The target is thioredoxin-like protein YLS8.

Target sequence: MSYLLPHLHSGWAVDQSILAEEERLVVIRFGHDWDETCMQMDEVLASVAETIKNFAVIYLVDITEVPDFNTMYELYDPSTVMFFFRNKHIMIDLGTGNNNKINWALKDKQEFIDIIETVYRGARKGRGLVIAPKDYSTKYRY

Starting minibinder sequence: PFTPEAEREIRRRLREALAEEERRLADAGIPDPEFSLYVFRFEFARLAVEEYGLTEPDYIQLIPALREVLAEHLAAFRRRQ

Modelled complex:
Amino acid sequence: MSYLLPHLHSGWAVDQSILAEEERLVVIRFGHDWDETCMQMDEVLASVAETIKNFAVIYLVDITEVPDFNTMYELYDPSTVMFFFRNKHIMIDLGTGNNNKINWALKDKQEFIDIIETVYRGARKGRGLVIAPKDYSTKYRY
Amino acid sequence: PFTPEAEREIRRRLREALAEEERRLADAGIPDPEFSLYVFRFEFARLAVEEYGLTEPDYIQLIPALREVLAEHLAAFRRRQ
């Protein structure tokens, strides 16, 4: 499903894509199209992209091709999703202790739609940190 | 156009913007302000493109300067903690 989403091929392209969006969230998945976690996440992302297109745009970035952000953004997980609005990173409290990114694959497209709606509304009000609509903390993850 | 004078001014403005952002994050009580300072790269992109009209080759030439300014700021930030 990764082939259905636009890819950014340089740090310049990432920066320009974030700068270009005045009214929409920019959602970036860092990782690799061949990674199993990324493949699962990308299936969800591709399934919602059209539905959310008025509120968000989704880009994929290969962290080997574009190493520019790896250290700065701590891209050490197989899949990382981050949110940007009006040239700013938007934090989301997911209950996981990591407010900066989603570093696992969501299973359900409605979950992601709910997250995007929450992040979009908070970011438009000028918030740098929003509270997720669901608590993702758990003692057990597969 | 990219000049040594433009680079010096971009560094100066980025240092000012980082100091301001650090104060804003502290006032907002953000629990991990160091990460937010790392992701501040986008103000550099805005300055370079929107205010100085830099093209991609010139922007790429300035990435080491960005890294130096960020590293200096974060080192000072850690010392104040």
């Amino acid at each position: 499903m990764s082939y259905l989403l636009p890819h950014l091929h340089s740090g310049w392209a990432v920066d320009q894509s974030i700068l270009a969006e005045e009214e929409r969230l920019v959602v970036i998945r860092f990782g690799h199209d061949w990674d199993e976690t990324c493949m699962q996440m990308d299936e969800v992302l591709a399934s919602v992209a059209e539905t959310i297109k008025n509120f968000a745009v989704i880009y994929l970035v290969d962290i080997t091709e574009v190493p520019d952000f790896n250290t700065m953004y701590e891209l050490y997980d197989p899949s990382t999703v981050m949110f940007f609005f009006r040239n700013k990173h938007i934090m989301i409290d997911l209950g996981t202790g990591n407010n900066n990114k989603i570093n696992w694959a969501l299973k359900d497209k409605q979950e992601f739609i709910d997250i995007i709606e929450t992040v979009y509304r908070g970011a438009r009000k000028g918030r740098g940190l929003v509270i997720a609509p669901k608590d993702y903390s758990t003692k057990y993850r597969y | 156009p990219f000049t040594p004078e433009a680079e010096r001014e971009i560094r100066r403005r980025l240092r000012e913007a980082l100091a301001e952002e650090e104060r804003r994050l502290a006032d907002a009580g953000i629990p991990d302000p160091e990460f937010s300072l790392y992701v501040f790269r986008f103000e550099f992109a805005r300055l370079a493109v929107e205010e100085y009209g830099l093209t991609e080759p010139d922007y790429i030439q300035l990435i080491p300067a960005l890294r130096e300014v960020l590293a200096e700021h974060l080192a000072a930030f850690r010392r104040r903690q």

All structures and binding outcomes here come from prediction, and none has been measured.

## Y38R

Y38R, in the binder's second helix, is predicted to strengthen binding greatly over the starting design. The tyrosine only rests against target M72. Arginine keeps that packing, donates a hydrogen bond to the M72 backbone and forms a salt bridge with target E74. Its long aliphatic stem and charged tip probably suit a spot where a methionine lies beside an acid. This mutant becomes the baseline.

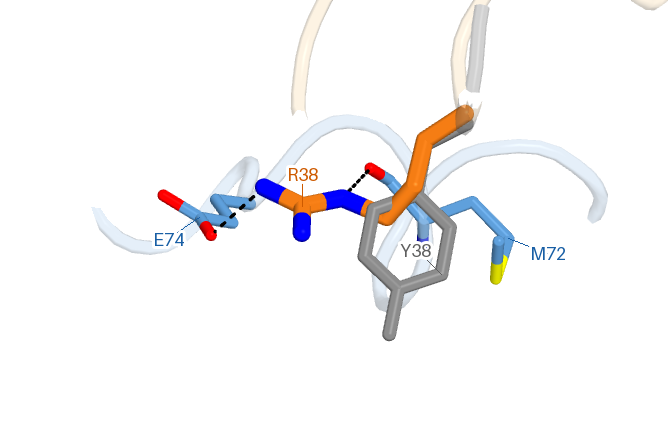
Y38R beside target M72 and E74, with the old side chain in gray, the new one in orange and target residues in blue. In every panel, a dashed line is a polar contact in that particular model; a bond that most other predictions lack is treated as absent in the text.

## R46L

Further along helix 2, R46L is predicted to weaken binding sharply. The arginine packs against target L19, whereas the shorter leucine loses that contact and only grazes target D15 and N87. Other contacts go too: binder E21 loses its salt bridge to target K88, and binder R41 and F42 stop packing against target F69 and N87, respectively. Leucine seems to lack the reach or polarity this position needs, and R46 stays.

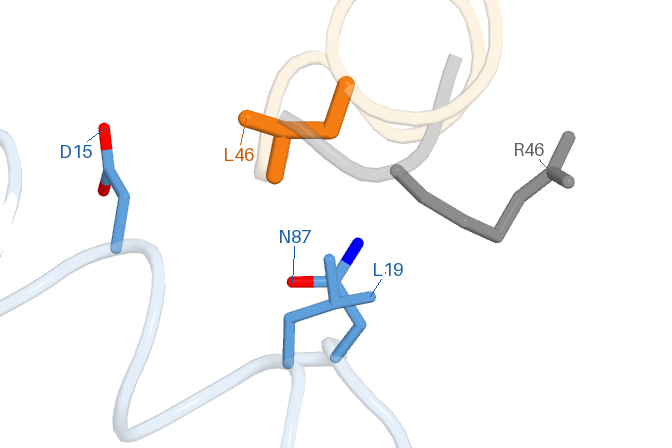
R46L with target D15, L19 and N87.

## A45Q

A large weakening of binding is predicted for A45Q, also in helix 2. The alanine makes only glancing contact with target D15 and L19. Glutamine lies against target W12, D15 and Q16, and binder R38 and R41 gain some packing. However, binder E21, D32 and F35 lose their respective contacts with target K88, N100 and H89. A larger side chain here may shift the binder at the expense of its hold on the target's loops. The baseline keeps A45.

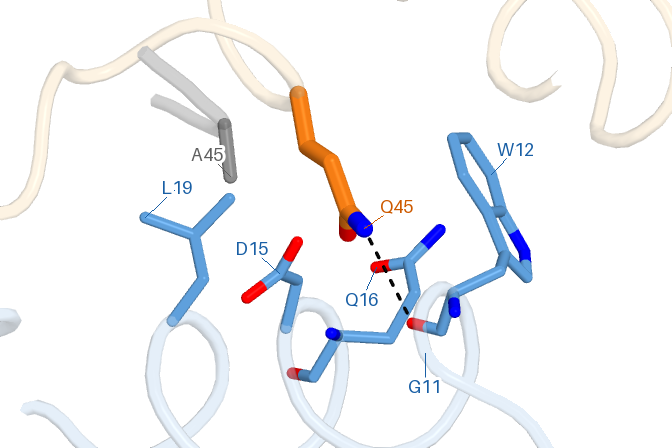
A45Q among target G11, W12, D15, Q16 and L19.

## F35K

F35K, near the start of helix 2, is predicted to weaken binding severely. The phenylalanine ring sits among target Y73, E74, M82, H89 and N100. Lysine trades all of that packing for a salt bridge with E74. Binder S36 picks up target M91, but binder R38 lets go of target M72 and binder D32 loses its hydrogen bond to target N100. A charge pair appears to be a poor substitute for a ring that fills this site, and the mutation is dropped.

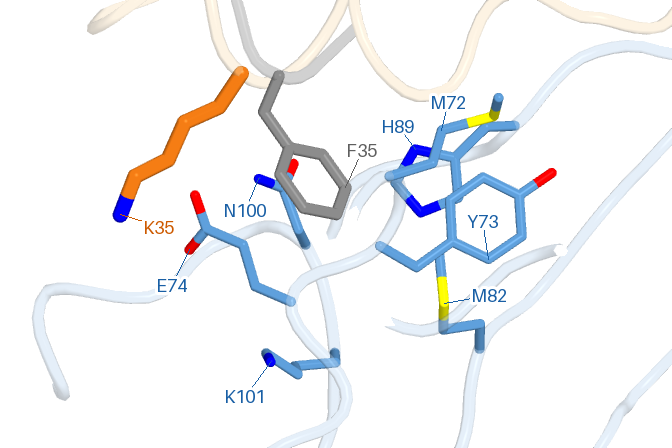
F35K with surrounding target residues, including Y73, E74, M82, H89 and N100.

## I30E

In the loop between the binder's first two helices, I30E is predicted to weaken binding. Both isoleucine and glutamate pack against target M91, and the mutant adds contact between binder F42 and target Y73, so the contacts alone do not explain the result. One possibility is that a carboxylate gives up water to sit against methionine and gets no polar partner in return. I30 is retained.

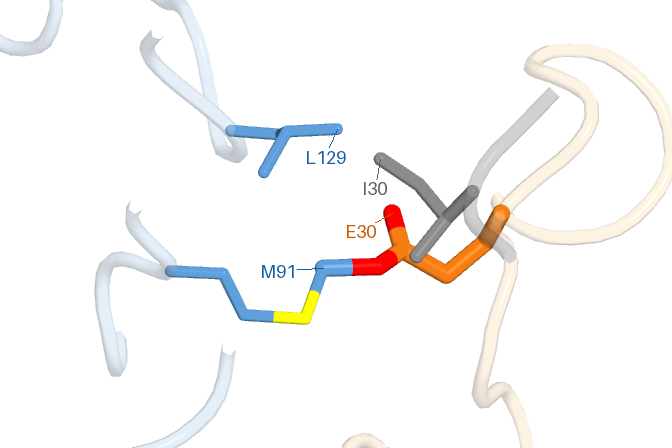
I30E near target M91 and L129.

## E56W

The helix 3 mutation E56W is predicted to weaken binding by a wide margin. In the baseline, the glutamate lies against target W12. The mutant cannot be placed reliably on the target, so there are no trustworthy new contacts to compare. Two tryptophans can stack well, but only if there is room, and excess bulk is a tentative explanation here. The baseline keeps E56.

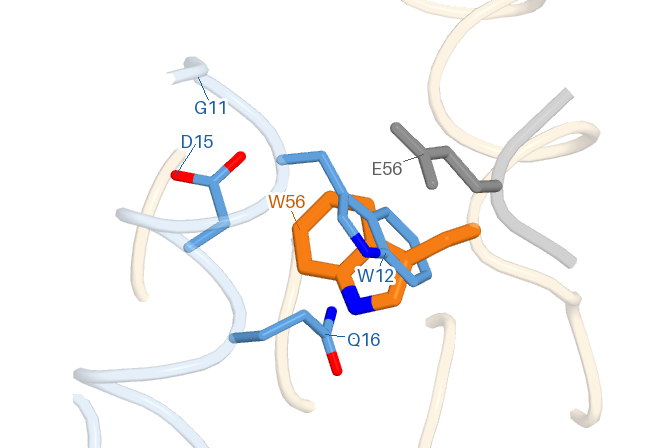
E56W, with the mutant superimposed on the baseline's pose, near target G11, W12, D15 and Q16.

## R41K

R41K, in the middle of helix 2, is predicted to weaken binding substantially. Arginine forms a salt bridge with target D15 and packs against target F69. Lysine keeps the bridge but leaves F69 for target I18 and N87, with a hydrogen bond to target Y73 and a backbone hydrogen bond to N87. Meanwhile binder F42, E50 and Y59 lose packing against target N87, L19 and D15, respectively. Preserving the charge is apparently not enough when the neighboring contacts rearrange, and the mutation is not kept.

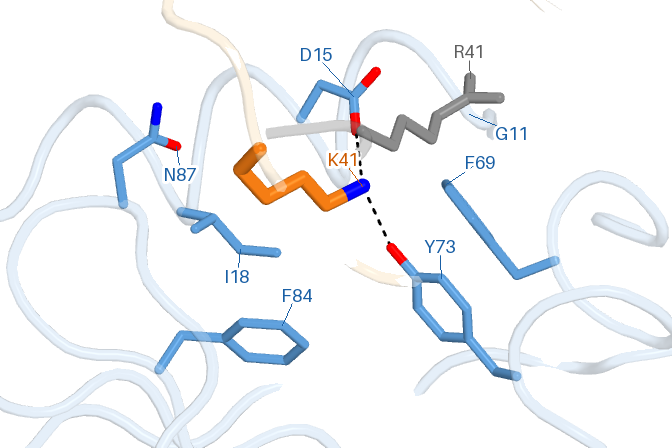
R41K with nearby target residues, including D15, I18, F69, Y73 and N87.

## E43L

Binding is predicted to weaken with E43L in helix 2. The glutamate has no consistent partner on the target in this baseline. Leucine reaches target I18, and binder V39 gains contact with target M82, while binder E50 comes away from target L19. The added hydrophobic packing may not repay that loss, though the contacts give no clear cause. E43 stays.

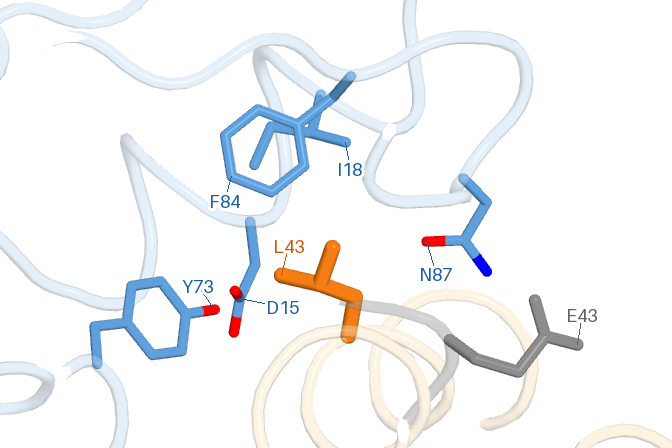
E43L, with the baseline binder superimposed on the mutant's pose, near target D15, I18, Y73, F84 and N87.

## A45Y

A45Y in helix 2 is predicted to weaken binding greatly. Where alanine just brushes target D15 and L19, tyrosine packs against both, and against target W12 and Q16 as well. As with glutamine, more contact comes with a much poorer outcome. The two replacements differ in chemistry but both add bulk, which suggests that helix 2 needs a small residue here to sit properly against the target's helix. Alanine remains in the baseline.

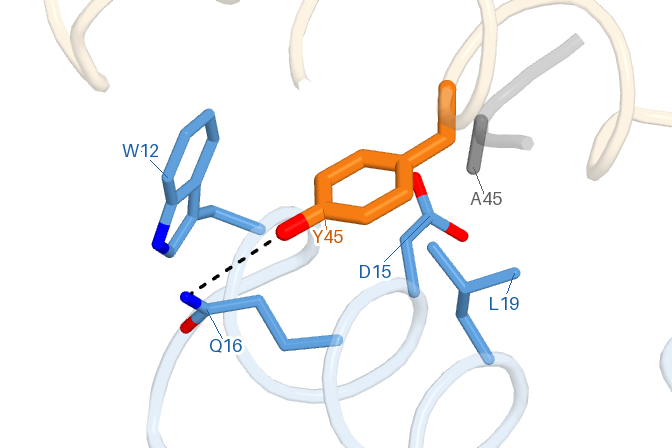
A45Y facing target W12, D15, Q16 and L19.

## S36Q

S36Q, early in helix 2, is predicted to strengthen binding. Serine hardly reaches target M91. Glutamine packs against it and hydrogen-bonds to target H89 and N100, while binder F42 gains contact with target Y73. The longer side chain seems to span a gap, laying its stem along the methionine and bringing its amide within range of two target loops. S36Q joins Y38R in the baseline.

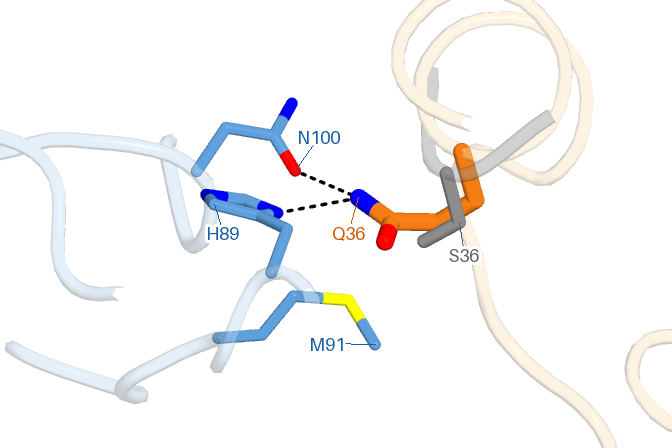
S36Q with target H89, M91 and N100.

## R38I

Predicted binding weakens steeply with R38I in helix 2. Isoleucine still packs against target M72, but cannot make arginine's hydrogen bond to that residue's backbone or its salt bridge with target E74. Elsewhere, binder F42 gains target F69 and binder E43 pairs with target K88, while binder R41 loses packing against target D15. Tyrosine and isoleucine both touch M72 and both fall well short of arginine, so the polar contacts are the likely difference. R38 is kept.

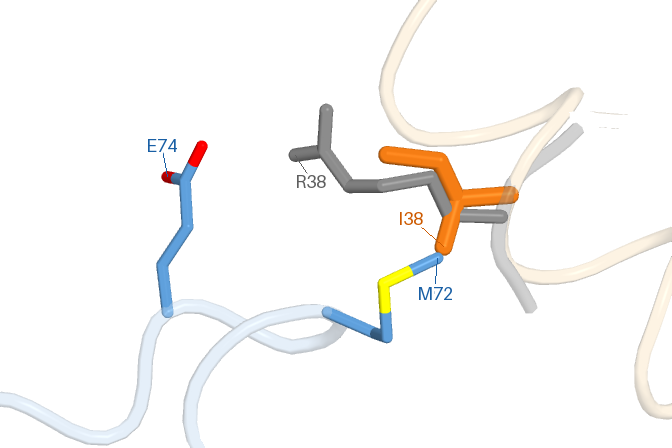
R38I beside target M72 and E74.

## Y59N

In helix 3, Y59N is predicted to weaken binding sharply. The tyrosine packs against target W12 and D15 and hydrogen-bonds to D15. Asparagine retains only the W12 contact, and binder R41 also loses its packing against D15. Although asparagine can donate a hydrogen bond, it is probably too short to reach the acid, and it offers much less surface than the ring. The baseline keeps Y59.

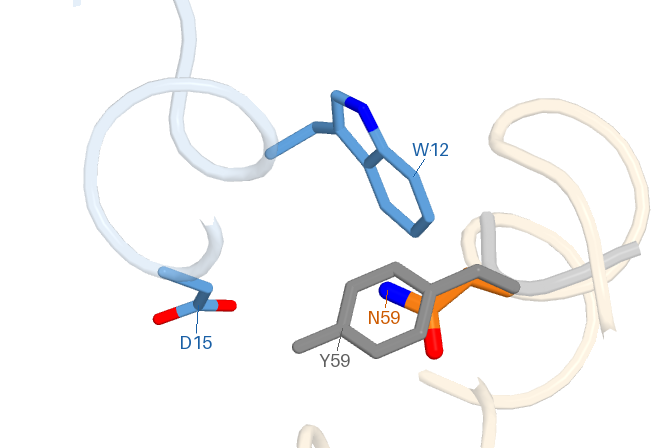
Y59N next to target W12 and D15.

## D32H

D32H, in the loop leading into helix 2, is predicted to weaken binding. The aspartate makes a hydrogen bond with target N100, whereas histidine finds no lasting contact with the target. Losing this link between a binder loop and a target loop is the simplest explanation, since the bulkier ring may not reproduce the geometry of a short carboxylate. D32 stays.

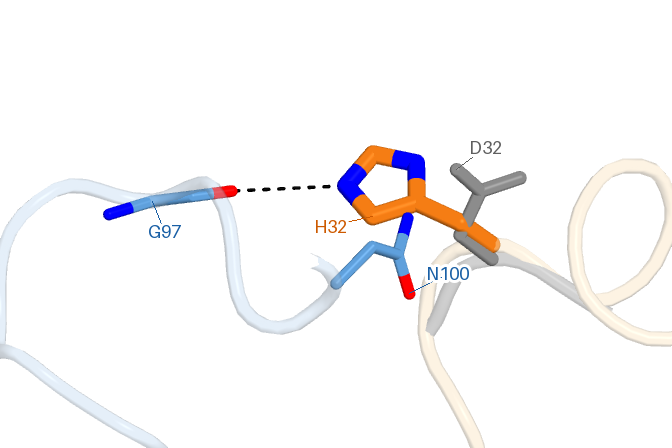
D32H near target G97 and N100.

## R41M

R41M in helix 2 is predicted to strengthen binding by a wide margin. Arginine packs against target D15 and F69 and forms a salt bridge with D15. Methionine gives these up and settles against target M72. Its neighbor, binder F42, gains target F69 and M72, leaving target I18 and F84 and losing a backbone hydrogen bond to target N87. Binder D32 also ends up near the like charge of target E74.

Lysine keeps the salt bridge and fares badly, while methionine loses it and fares well, so that bridge does not seem to be what this position needs. A flexible, uncharged side chain may instead let helix 2 fit better against the hydrophobic patch around target M72. R41M is carried forward with Y38R and S36Q.

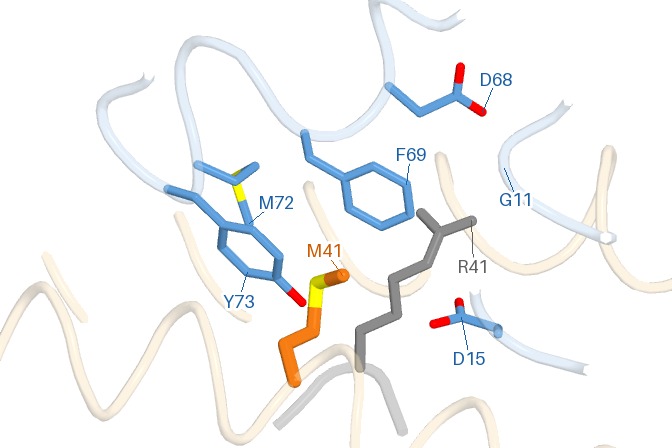
R41M with nearby target residues, including D15, D68, F69, M72 and Y73.

## A28G

A28G in helix 1 leaves predicted binding essentially unchanged. Neither alanine nor glycine makes a consistent contact with the target, which fits a position away from the interface. Glycine generally makes a helix less stable, but no clear cost shows up here. The baseline keeps A28.

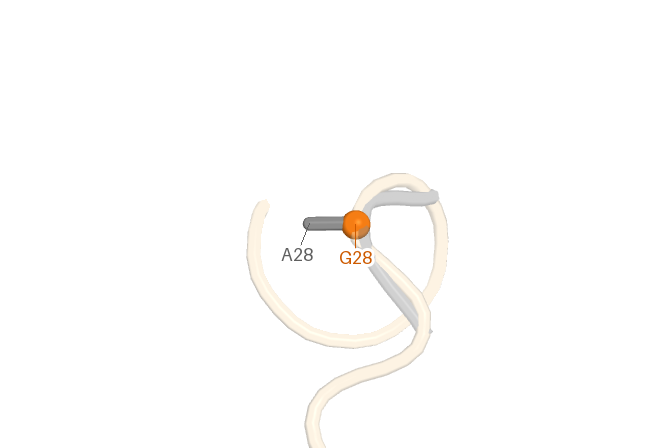
A28G, with no target residue close enough to be drawn.

## V39F

A large weakening of binding is predicted for V39F in helix 2. Valine fits against target Y73 and H89. Phenylalanine keeps both and extends to target M82 and F84, but binder F35 loses target K101 and binder R38 loses its packing against target E74. The like-charge approach of binder D32 to E74 disappears, and another appears between binder R24 and target K88. The ring probably makes room for itself by displacing well-placed neighbors. V39 is retained.

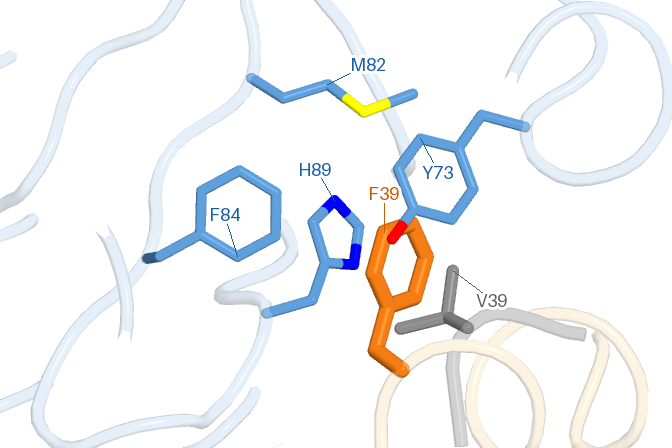
V39F among target Y73, M82, F84 and H89.

## E43Q

With E43Q in helix 2, binding is predicted to stay about the same. In the current baseline, the glutamate makes a backbone hydrogen bond to target N87, packs against target K88 and forms a salt bridge with it. Glutamine loses the bridge, keeps the other contacts and adds packing against N87. The charge therefore looks dispensable. Together with the leucine result, this hints at a preference for a polar side chain, although that mutant comes from an earlier baseline. E43 stays.

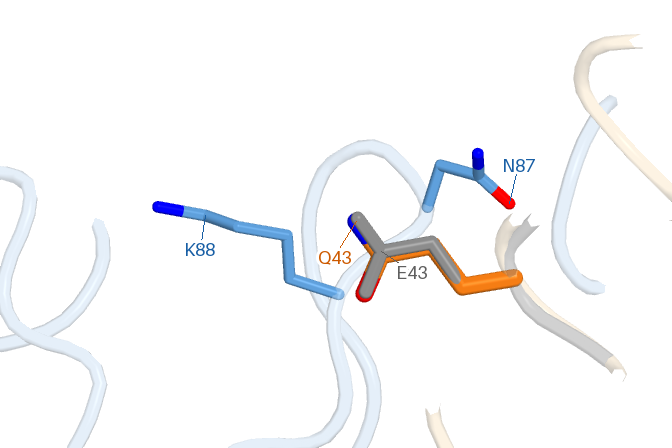
E43Q beside target N87 and K88.

## F35T

F35T in helix 2 is predicted to weaken binding severely. The baseline's phenylalanine contacts target Y73, E74, M82, N100 and K101. With threonine, the binder's position on the target is too uncertain to assign contacts. A short, branched side chain is unlikely to cover the same surface, and the similar outcome with lysine suggests that the ring serves as an anchor. The mutation is dropped.

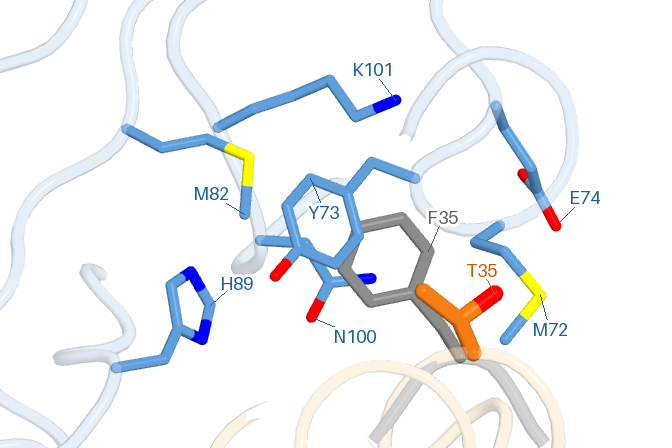
F35T, with the mutant superimposed on the baseline's pose, near target residues including Y73, E74, M82, N100 and K101.

## The best design

The best design carries S36Q, Y38R and R41M. It is predicted to bind much more strongly than the starting design, and its interface is modelled with confidence.

Final sequence: PFTPEAEREIRRRLREALAEEERRLADAGIPDPEFQLRVFMFEFARLAVEEYGLTEPDYIQLIPALREVLAEHLAAFRRRQ

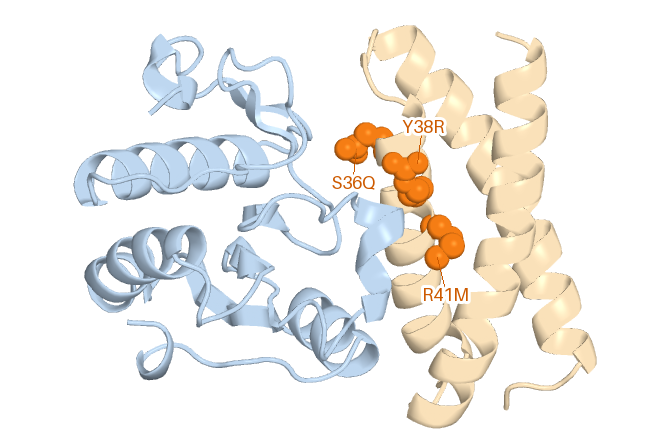
The whole final complex, with the target in pale blue, the binder in pale orange and the side chains from S36Q, Y38R and R41M as orange spheres.

## What YLS8 wants from a binder

The predictions favor an interface carried mainly by binder helix 2. Around target M72, Y73 and E74, they favor an aromatic ring at binder position 35, a compact hydrophobic residue at 39 and methionine over a positive charge at 41, with binder F42 packing alongside. Arginine is preferred at 38, where it reaches both the target's M72 backbone and E74. Glutamine at 36 links target H89 and N100, and arginine at 46 spans target D15, I18, L19 and N87 in the final model.

On either side of that helix, the predictions favor hydrophobic binder I30 against target M91, binder D32 as a hydrogen-bond partner for target N100, and binder Y59 against target W12 and D15. Binder position 43 accepts glutamate or glutamine, and position 28 accepts alanine or glycine.

They disfavor added bulk at binder positions 39, 45 and 56, a negative charge at 30, leucine at 43 or 46, and loss of the rings at 35 and 59. Extra contact or a salt bridge at the mutated residue does not by itself improve predicted binding, so each mutation is best judged together with what its neighbors gain and lose.